The target is a bacterial peroxide stress response regulator from the Fur family of transcriptional regulators.

Target sequence: MKSADKTHYDKPAEKLSIKQLSTILTQRGIRPSQQRLMILEYLMTHRSHPSVDMIYSALLGEVPTLSRATVYNTLNLFLEAGLVKALDIVENESRYDIVTTTHGHFKCKVCGNIFNFGVDETAMDTGDLSGFEVEEKNVYFKGICPTCLKRSRKK

Starting minibinder: SEEDELRLRLLEADLDDLAEETLPSRDWAGLRRKMEEHIHNMFGLPALIRRRMARAARTLAEAMAQ

Co-folded model of the target and the binder:
Amino acid sequence: MKSADKTHYDKPAEKLSIKQLSTILTQRGIRPSQQRLMILEYLMTHRSHPSVDMIYSALLGEVPTLSRATVYNTLNLFLEAGLVKALDIVENESRYDIVTTTHGHFKCKVCGNIFNFGVDETAMDTGDLSGFEVEEKNVYFKGICPTCLKRSRKK
Amino acid sequence: SEEDELRLRLLEADLDDLAEETLPSRDWAGLRRKMEEHIHNMFGLPALIRRRMARAARTLAEAMAQ
């Protein structure tokens, strides 16, 4: 049974210490660095499903020496380590999300925002895939978010 | 302190990445400026440690230029 609360899966995670962030990376075989920790922390606290350019633009003010190459290479390291996954819900643009329990993604066709929502993974099992090794399950919904829906009905 | 040593290691890793990014362009003067700016922007470190890291970054940039 899904929770009756309206809490989104995209709520910011509790802020982690530098030691905790470093441990997450070392457990996955990634050498910690300040820039890598900042990118990881951004992804964990801003569940907006950012692109490379979005992460770069958001962090450039704090780290003027940050390059797009660093962001791209860091995301590739995170992908290879299973810390993040690339979403194919937006055409012609890679979007990234921290790997957590299985959850769905809703894209608003008006504002373009992507929202997380909870999915009961057991309800996704059909039995028709018996004997298959399933490597990835995705749930994508498209429509109009509540904010855009209210705006479209205002006079 | 233990946290300060962790912050130093994290900064050193950033500086290594900056140096590696500079290899294709050979802009060593730019590398030096980037390293010094990066160290300056590291809040939470004592000023003495920041100055020590800036000196180390200058030495690294000079070595890369040879």

Every structure and binding outcome here is a prediction from a modelled interface, not a measurement.

## Variant 1: a loop leucine

The first mutation was L to S at position 45, a binder loop residue with no stable target contact. The modelled interface improved, and this became the running best. Serine made no stable contact either, while binder E21 lost its hydrogen bonds to target S67 and T70, and binder H38 its packing against target T65. The contacts do not explain the gain.

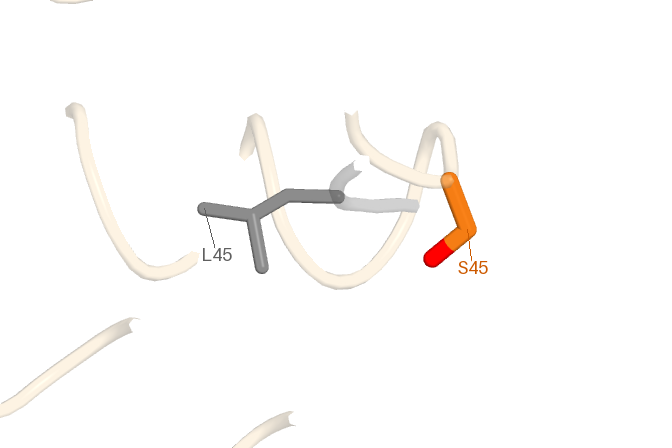
L to S at position 45, with the old binder laid onto the new pose: old side chain gray, new orange, and no target residue (otherwise blue) near enough to draw. These views use one predicted model apiece and draw its polar contacts as dashes; the discussion ignores those that don't recur across predictions.

## Variant 2: position 6

L to D at position 6 replaced a leucine that rested against target I18 and K19. The variant ranked far worse, and no reliable binding pose emerged. Although aspartate could in principle pair with lysine, this patch probably needs a nonpolar partner for the isoleucine and the lysine's hydrocarbon stem.

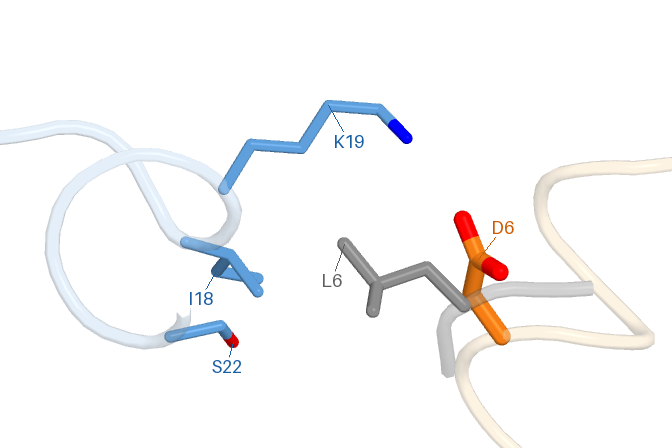
L to D at position 6, beside target I18, K19 and S22.

## Variant 3: across two helices

This variant combined L to S at position 6, R to P at 7, D to K at 14 and K to G at 34. Binder L6 and R7 had shared target I18, D14 had hydrogen-bonded to target S33 and the Q35 backbone, and K34 had grazed target T65. Predicted affinity was far lower, with no dependable pose. Lost packing, a reversed charge and helix-weakening proline and glycine could all have contributed.

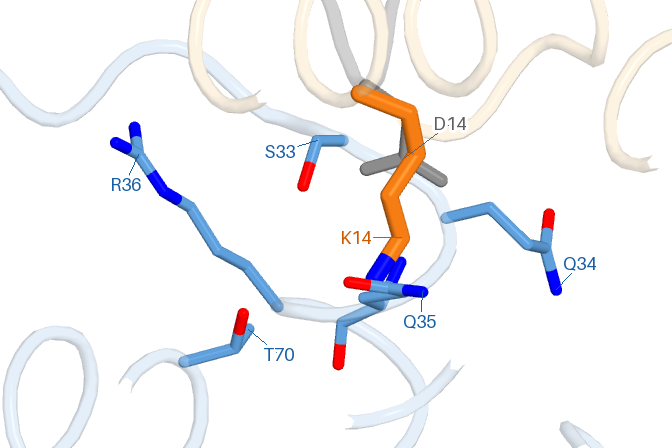
D to K at position 14, laid onto the earlier pose, with target S33, Q34, Q35, R36 and T70.

## Variant 4: across three helices

Next came L to M at position 18, A to D at 29, R to G at 32 and A to E at 47, all at sites without steady target contact. The calculation favored the set, and all four were carried forward. Binder M18 brushed target Q35 and T65, binder K34 and H38 packed against that same threonine, and binder E21 regained its bond to target T70. The fit may have become snugger, though no single mutation can take the credit.

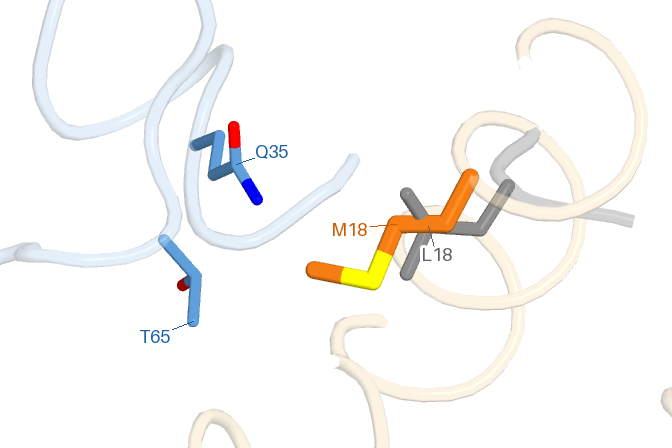
L to M at position 18, near target Q35 and T65.

## Variant 5: positions 6 and 34

L to K at position 6 was paired with K to R at 34. The leucine had contacted target I18 and K19, and the lysine target T65. The pair was strongly disfavored by the calculation, and the binder could not be placed with confidence. A positive charge beside target K19 is a plausible cause, though the arginine was not tested separately.

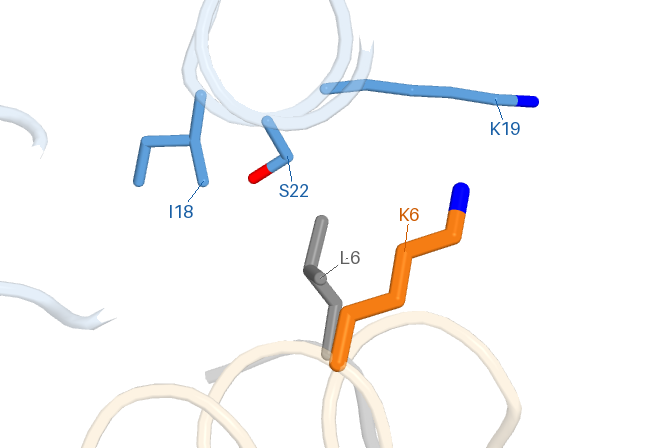
L to K at position 6, laid onto the earlier pose, with target I18, K19 and S22.

## Variant 6: a longer amide

N to Q at position 41 lengthened a side chain lying against target P64. The modelled interface deteriorated. Glutamine still touched the proline, so the contacts offer no clear reason; the extra methylene may simply fit less comfortably.

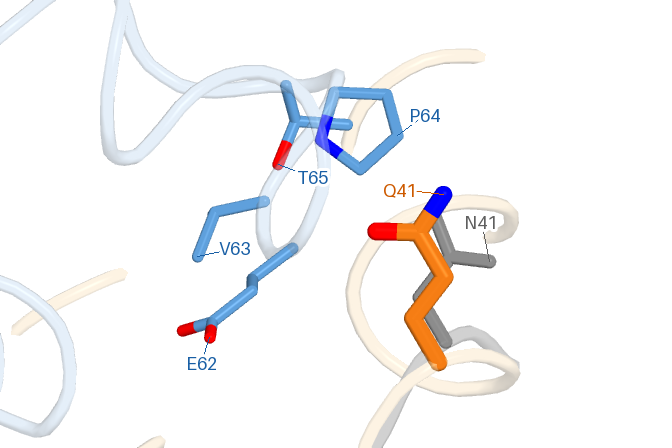
N to Q at position 41, with target E62, V63, P64 and T65.

## Variant 7: facing target R31 and T65

The mutations were A to G at position 13, D to E at 16, E to A at 37 and H to Q at 38. Binder A13 had packed against target R31 and S33, D16 had formed a salt bridge with that arginine, and E37 and H38 had both contacted target T65. This combination ranked worse.

The salt bridge survived, binder D17 added another to target R31, and binder Q38 kept a hydrogen bond to target T65. However, the glycine and alanine made only glancing contact, suggesting that lost packing outweighed the added charge pairing.

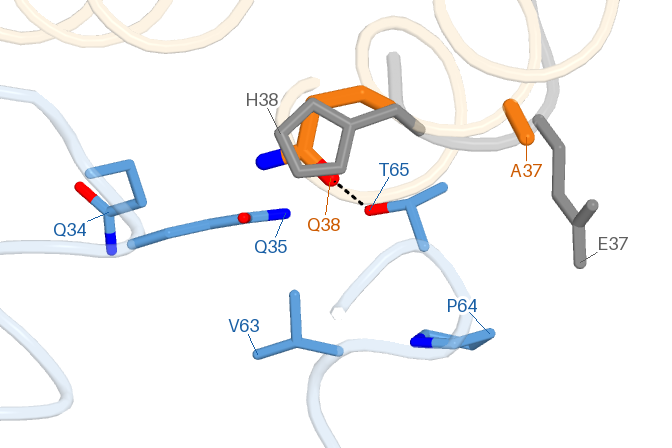
H to Q at position 38 and E to A at 37, with target Q34, Q35, P64 and T65.

## Variant 8: positions 9 and 41

R to D at position 9 accompanied N to Q at 41. The arginine had skimmed target P32, while the asparagine lay against target P64. Predicted affinity was lower. Binder D9 had no lasting contact, and Q41 stayed on target P64. The glutamine had been disfavored alone, so it could account for this result.

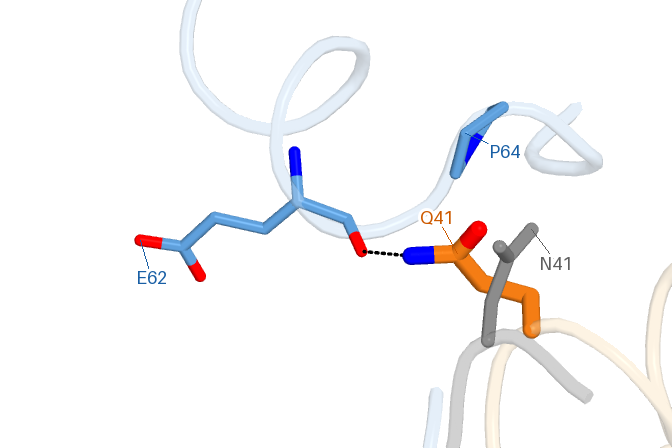
N to Q at position 41, beside target E62 and P64.

## Variant 9: acids and a threonine

This variant made four changes: R to E at position 7, A to T at 13, E to D at 21 and N to D at 41. In order, the old residues had touched target I18 (lightly), R31 and S33, S67 and T70, and P64. The modelled interface deteriorated sharply.

Binder T13 gained hydrogen bonds to target R31 and the P32 backbone. Meanwhile, binder L6 came off target I18 and K19, and binder L10 lost its backbone hydrogen bond with target Q34. The new bonds apparently could not compensate for a less well seated first helix.

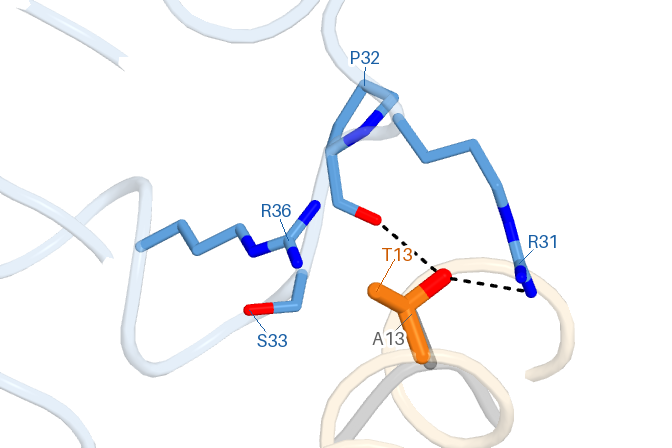
A to T at position 13, with target R31, P32, S33 and R36.

## Variant 10: neutral replacements

Here the mutations were E to N at position 2, D to N at 14, E to L at 37 and N to V at 41. Binder E2 had formed a salt bridge with target K19, D14 had bonded to target S33 and the Q34 and Q35 backbone, and the other two had rested on target T65 and P64. The set was computed to be highly unfavorable.

The K19 salt bridge vanished, while the other three sites kept their partners. Charge may matter at binder position 14, since aspartate suits the exposed backbone NH groups at the start of a helix, but this variant did not isolate that effect.

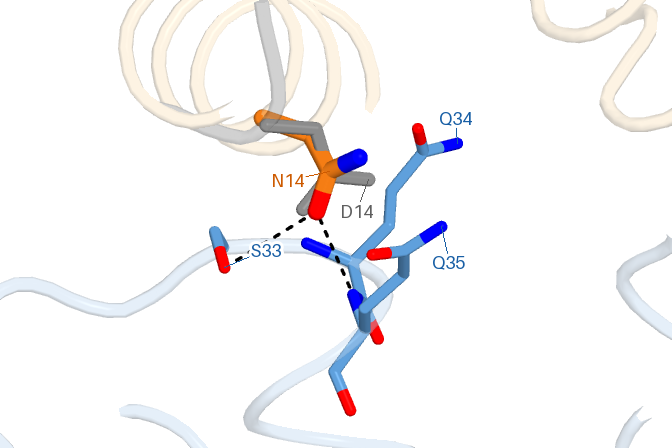
D to N at position 14, with target S33, Q34 and Q35.

## Variant 11: positions 41 and 55

N to Q at position 41, facing target P64, was joined by R to I at 55, where the arginine had sat near the similarly charged target R31. The result ranked worse. Binder I55 made no steady contact, Q41 remained on the target proline, and binder M42 lost its packing against target Q34. Any relief from repulsion seems to have been too small to offset the costs.

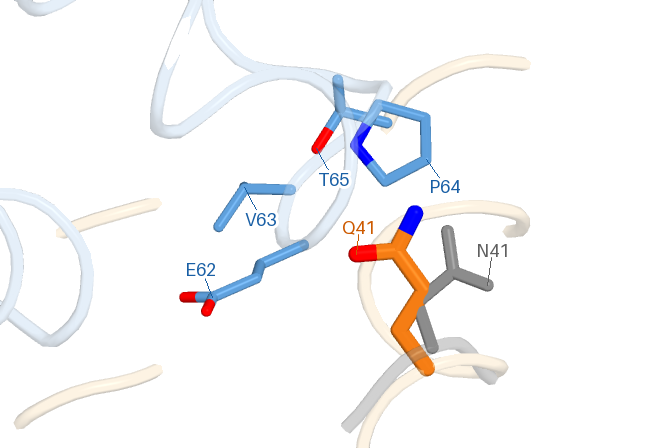
N to Q at position 41, near target E62, V63, P64 and T65.

## Variant 12: acid to amide

E to Q at position 21 neutralized a side chain hydrogen-bonded to target S67 and T70. Predicted affinity fell. Glutamine kept both partners, so any cost may lie in bond strength, as hydroxyl groups often bond more strongly to a charged carboxylate.

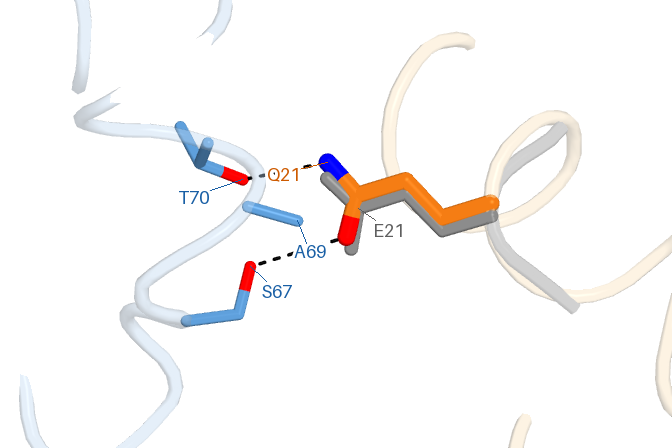
E to Q at position 21, with target S67, A69 and T70.

## Variant 13: two aspartates

D to Q at position 14 and D to Q at 16 altered the residues that bonded to target S33 through Q35 and paired with target R31, respectively. The calculation heavily disfavored this variant and gave no trustworthy pose. This stretch of the target probably prefers acidic partners, although the two mutations cannot be separated.

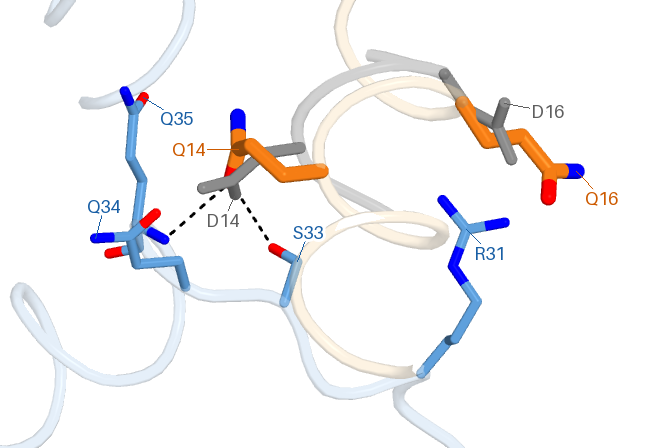
D to Q at positions 14 and 16, with target R31, S33, Q34 and Q35.

## Variant 14: positions 21 and 52

E to Q at position 21 returned alongside R to G at 52. The glutamate had bonded to target S67 and T70, whereas the arginine had no stable target contact. This variant ranked far better and became the running best.

Binder Q21 kept both bonds, D14 gained packing against target S33, and binder N41 lost its packing against target P64. Since the glutamine alone had been disfavored, the gain points to binder G52, at least in combination with it. That glycine made no steady target contact, so the mechanism is unclear.

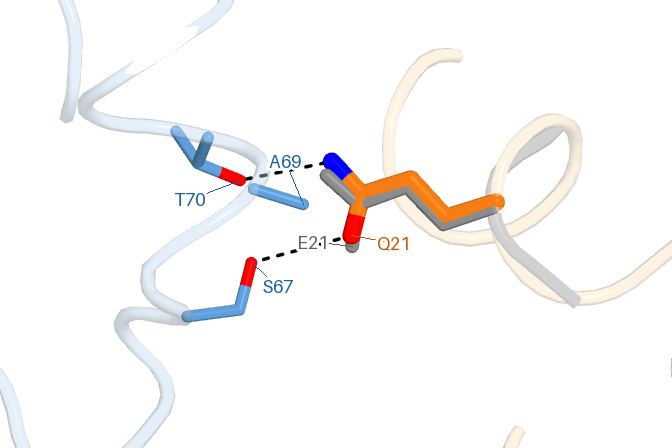
E to Q at position 21, beside target S67, A69 and T70.

## Variant 15: four acidic sites

This set comprised E to H at position 3, D to P at 14, D to A at 17 and E to M at 37. Those acids had, respectively, grazed target I18, bonded to target S33 through Q35, formed a salt bridge with target R36 and leaned on target T65. Predicted affinity dropped steeply, and the pose was uncertain. Proline cannot reproduce aspartate's hydrogen bonds and may bend the helix, making it one likely contributor.

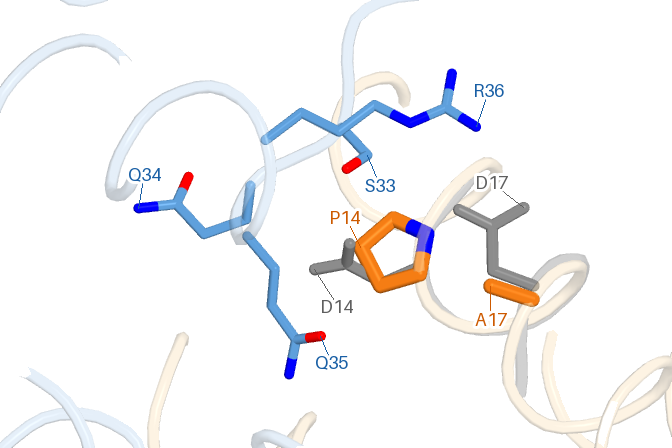
D to P at position 14 and D to A at 17, laid onto the earlier pose, with target S33, Q34, Q35 and R36.

## Variant 16: position 42

M to L at position 42 changed a residue that packed against target Q34. The ranking was essentially unchanged, and the running best kept methionine. Leucine made the same contact, suggesting that either nonpolar side chain can serve here.

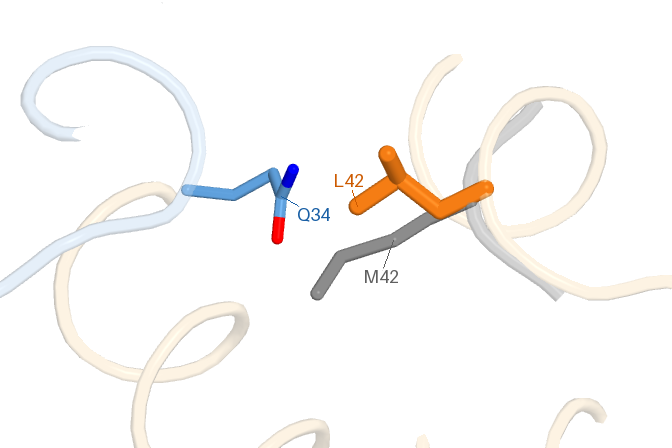
M to L at position 42, beside target Q34.

## Variant 17: an aromatic ring

E to F at position 3 replaced a glutamate that only brushed target I18. The variant ranked far worse, with no reliable pose. So faint a contact does not explain the loss; perhaps the ring was too bulky, or the acid had stabilized the start of the binder's helix.

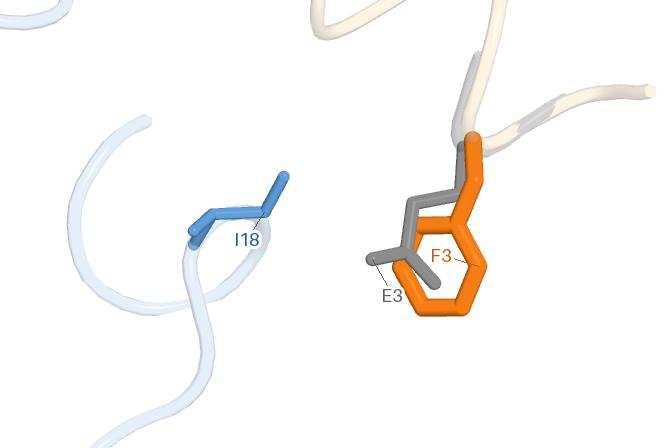
E to F at position 3, laid onto the earlier pose, near target I18.

## Variant 18: position 38

H to Q at position 38 was now tried alone. The histidine had packed against target Q35 and T65 and hydrogen-bonded to the latter. Predicted affinity stayed about level, and the mutation was not kept. Glutamine hydrogen-bonded to both residues, which may have balanced the lost packing.

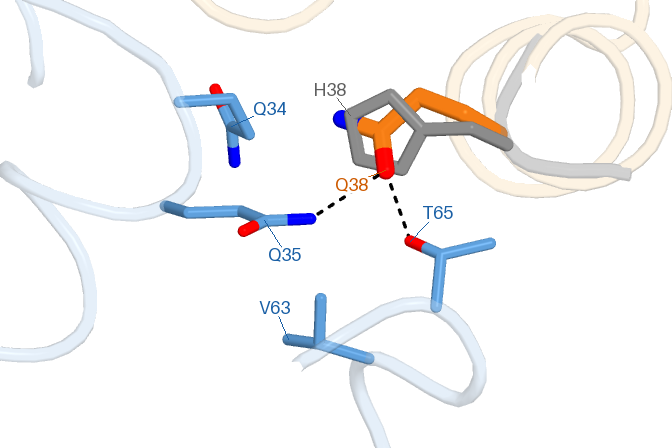
H to Q at position 38, with target Q34, Q35, V63 and T65.

## Variant 19: glycines and polar swaps

A to G at position 13 came with Q to E at 21, R to G at 26 and H to Q at 38. The alanine had touched target R31 and S33, the glutamine target S67 and T70, and the histidine target Q35 and T65; the loop arginine had no steady target partner. The modelled interface was about as good as before, so the running best stood.

Binder G13 made only light contact, while E21 and Q38 preserved the hydrogen bonds at their sites. The individual effects may have been small or may have cancelled.

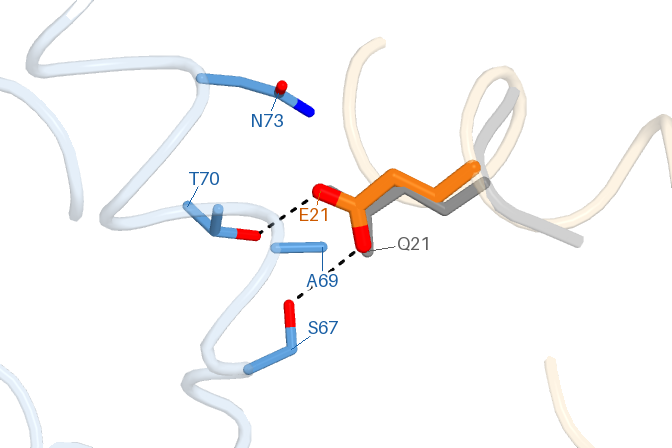
Q to E at position 21, with target S67, A69, T70 and N73.

## What the predictions favor

The best design overall was variant 14, which ranked far better than the start and had a confidently predicted interface. It carried L to S at position 45, L to M at 18, A to D at 29, R to G at 32, A to E at 47, E to Q at 21 and R to G at 52.

Final sequence: SEEDELRLRLLEADLDDMAEQTLPSRDWDGLGRKMEEHIHNMFGSPELIRRGMARAARTLAEAMAQ

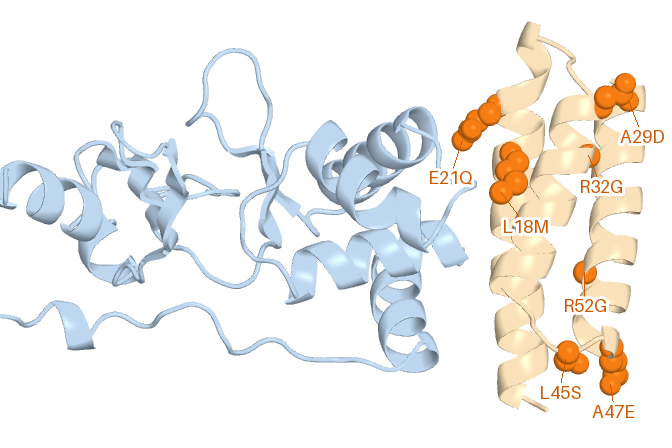
The final complex, with the target pale blue, the binder pale orange and side chains that differ from the start as orange spheres.

The predictions favor a first helix that supplies both nonpolar packing and acids. Binder L6 covers target I18 and K19, and binder L10, which was never mutated, lies against target P32 through Q34 and L37. Binder D14 bonds to target S33 and the adjoining backbone, while binder D16 and D17 pair with target R31 and R36. Position 21 reaches target S67 and T70 with either glutamate or glutamine.

On the binder's second helix, K34, E37 and H38 gather around target T65. The calculation accepts histidine or glutamine at position 38 and methionine or leucine at 42, but prefers asparagine to glutamine at 41.

The predictions argue against charged or polar residues at position 6, phenylalanine at 3 and replacing binder D14, although that aspartate was only ever changed alongside other residues. Extra hydrogen bonds or salt bridges did not guarantee a better rank. Every gain included a mutation at a site without steady target contact, so the predictions favor preserving the central contacts while varying the positions around them.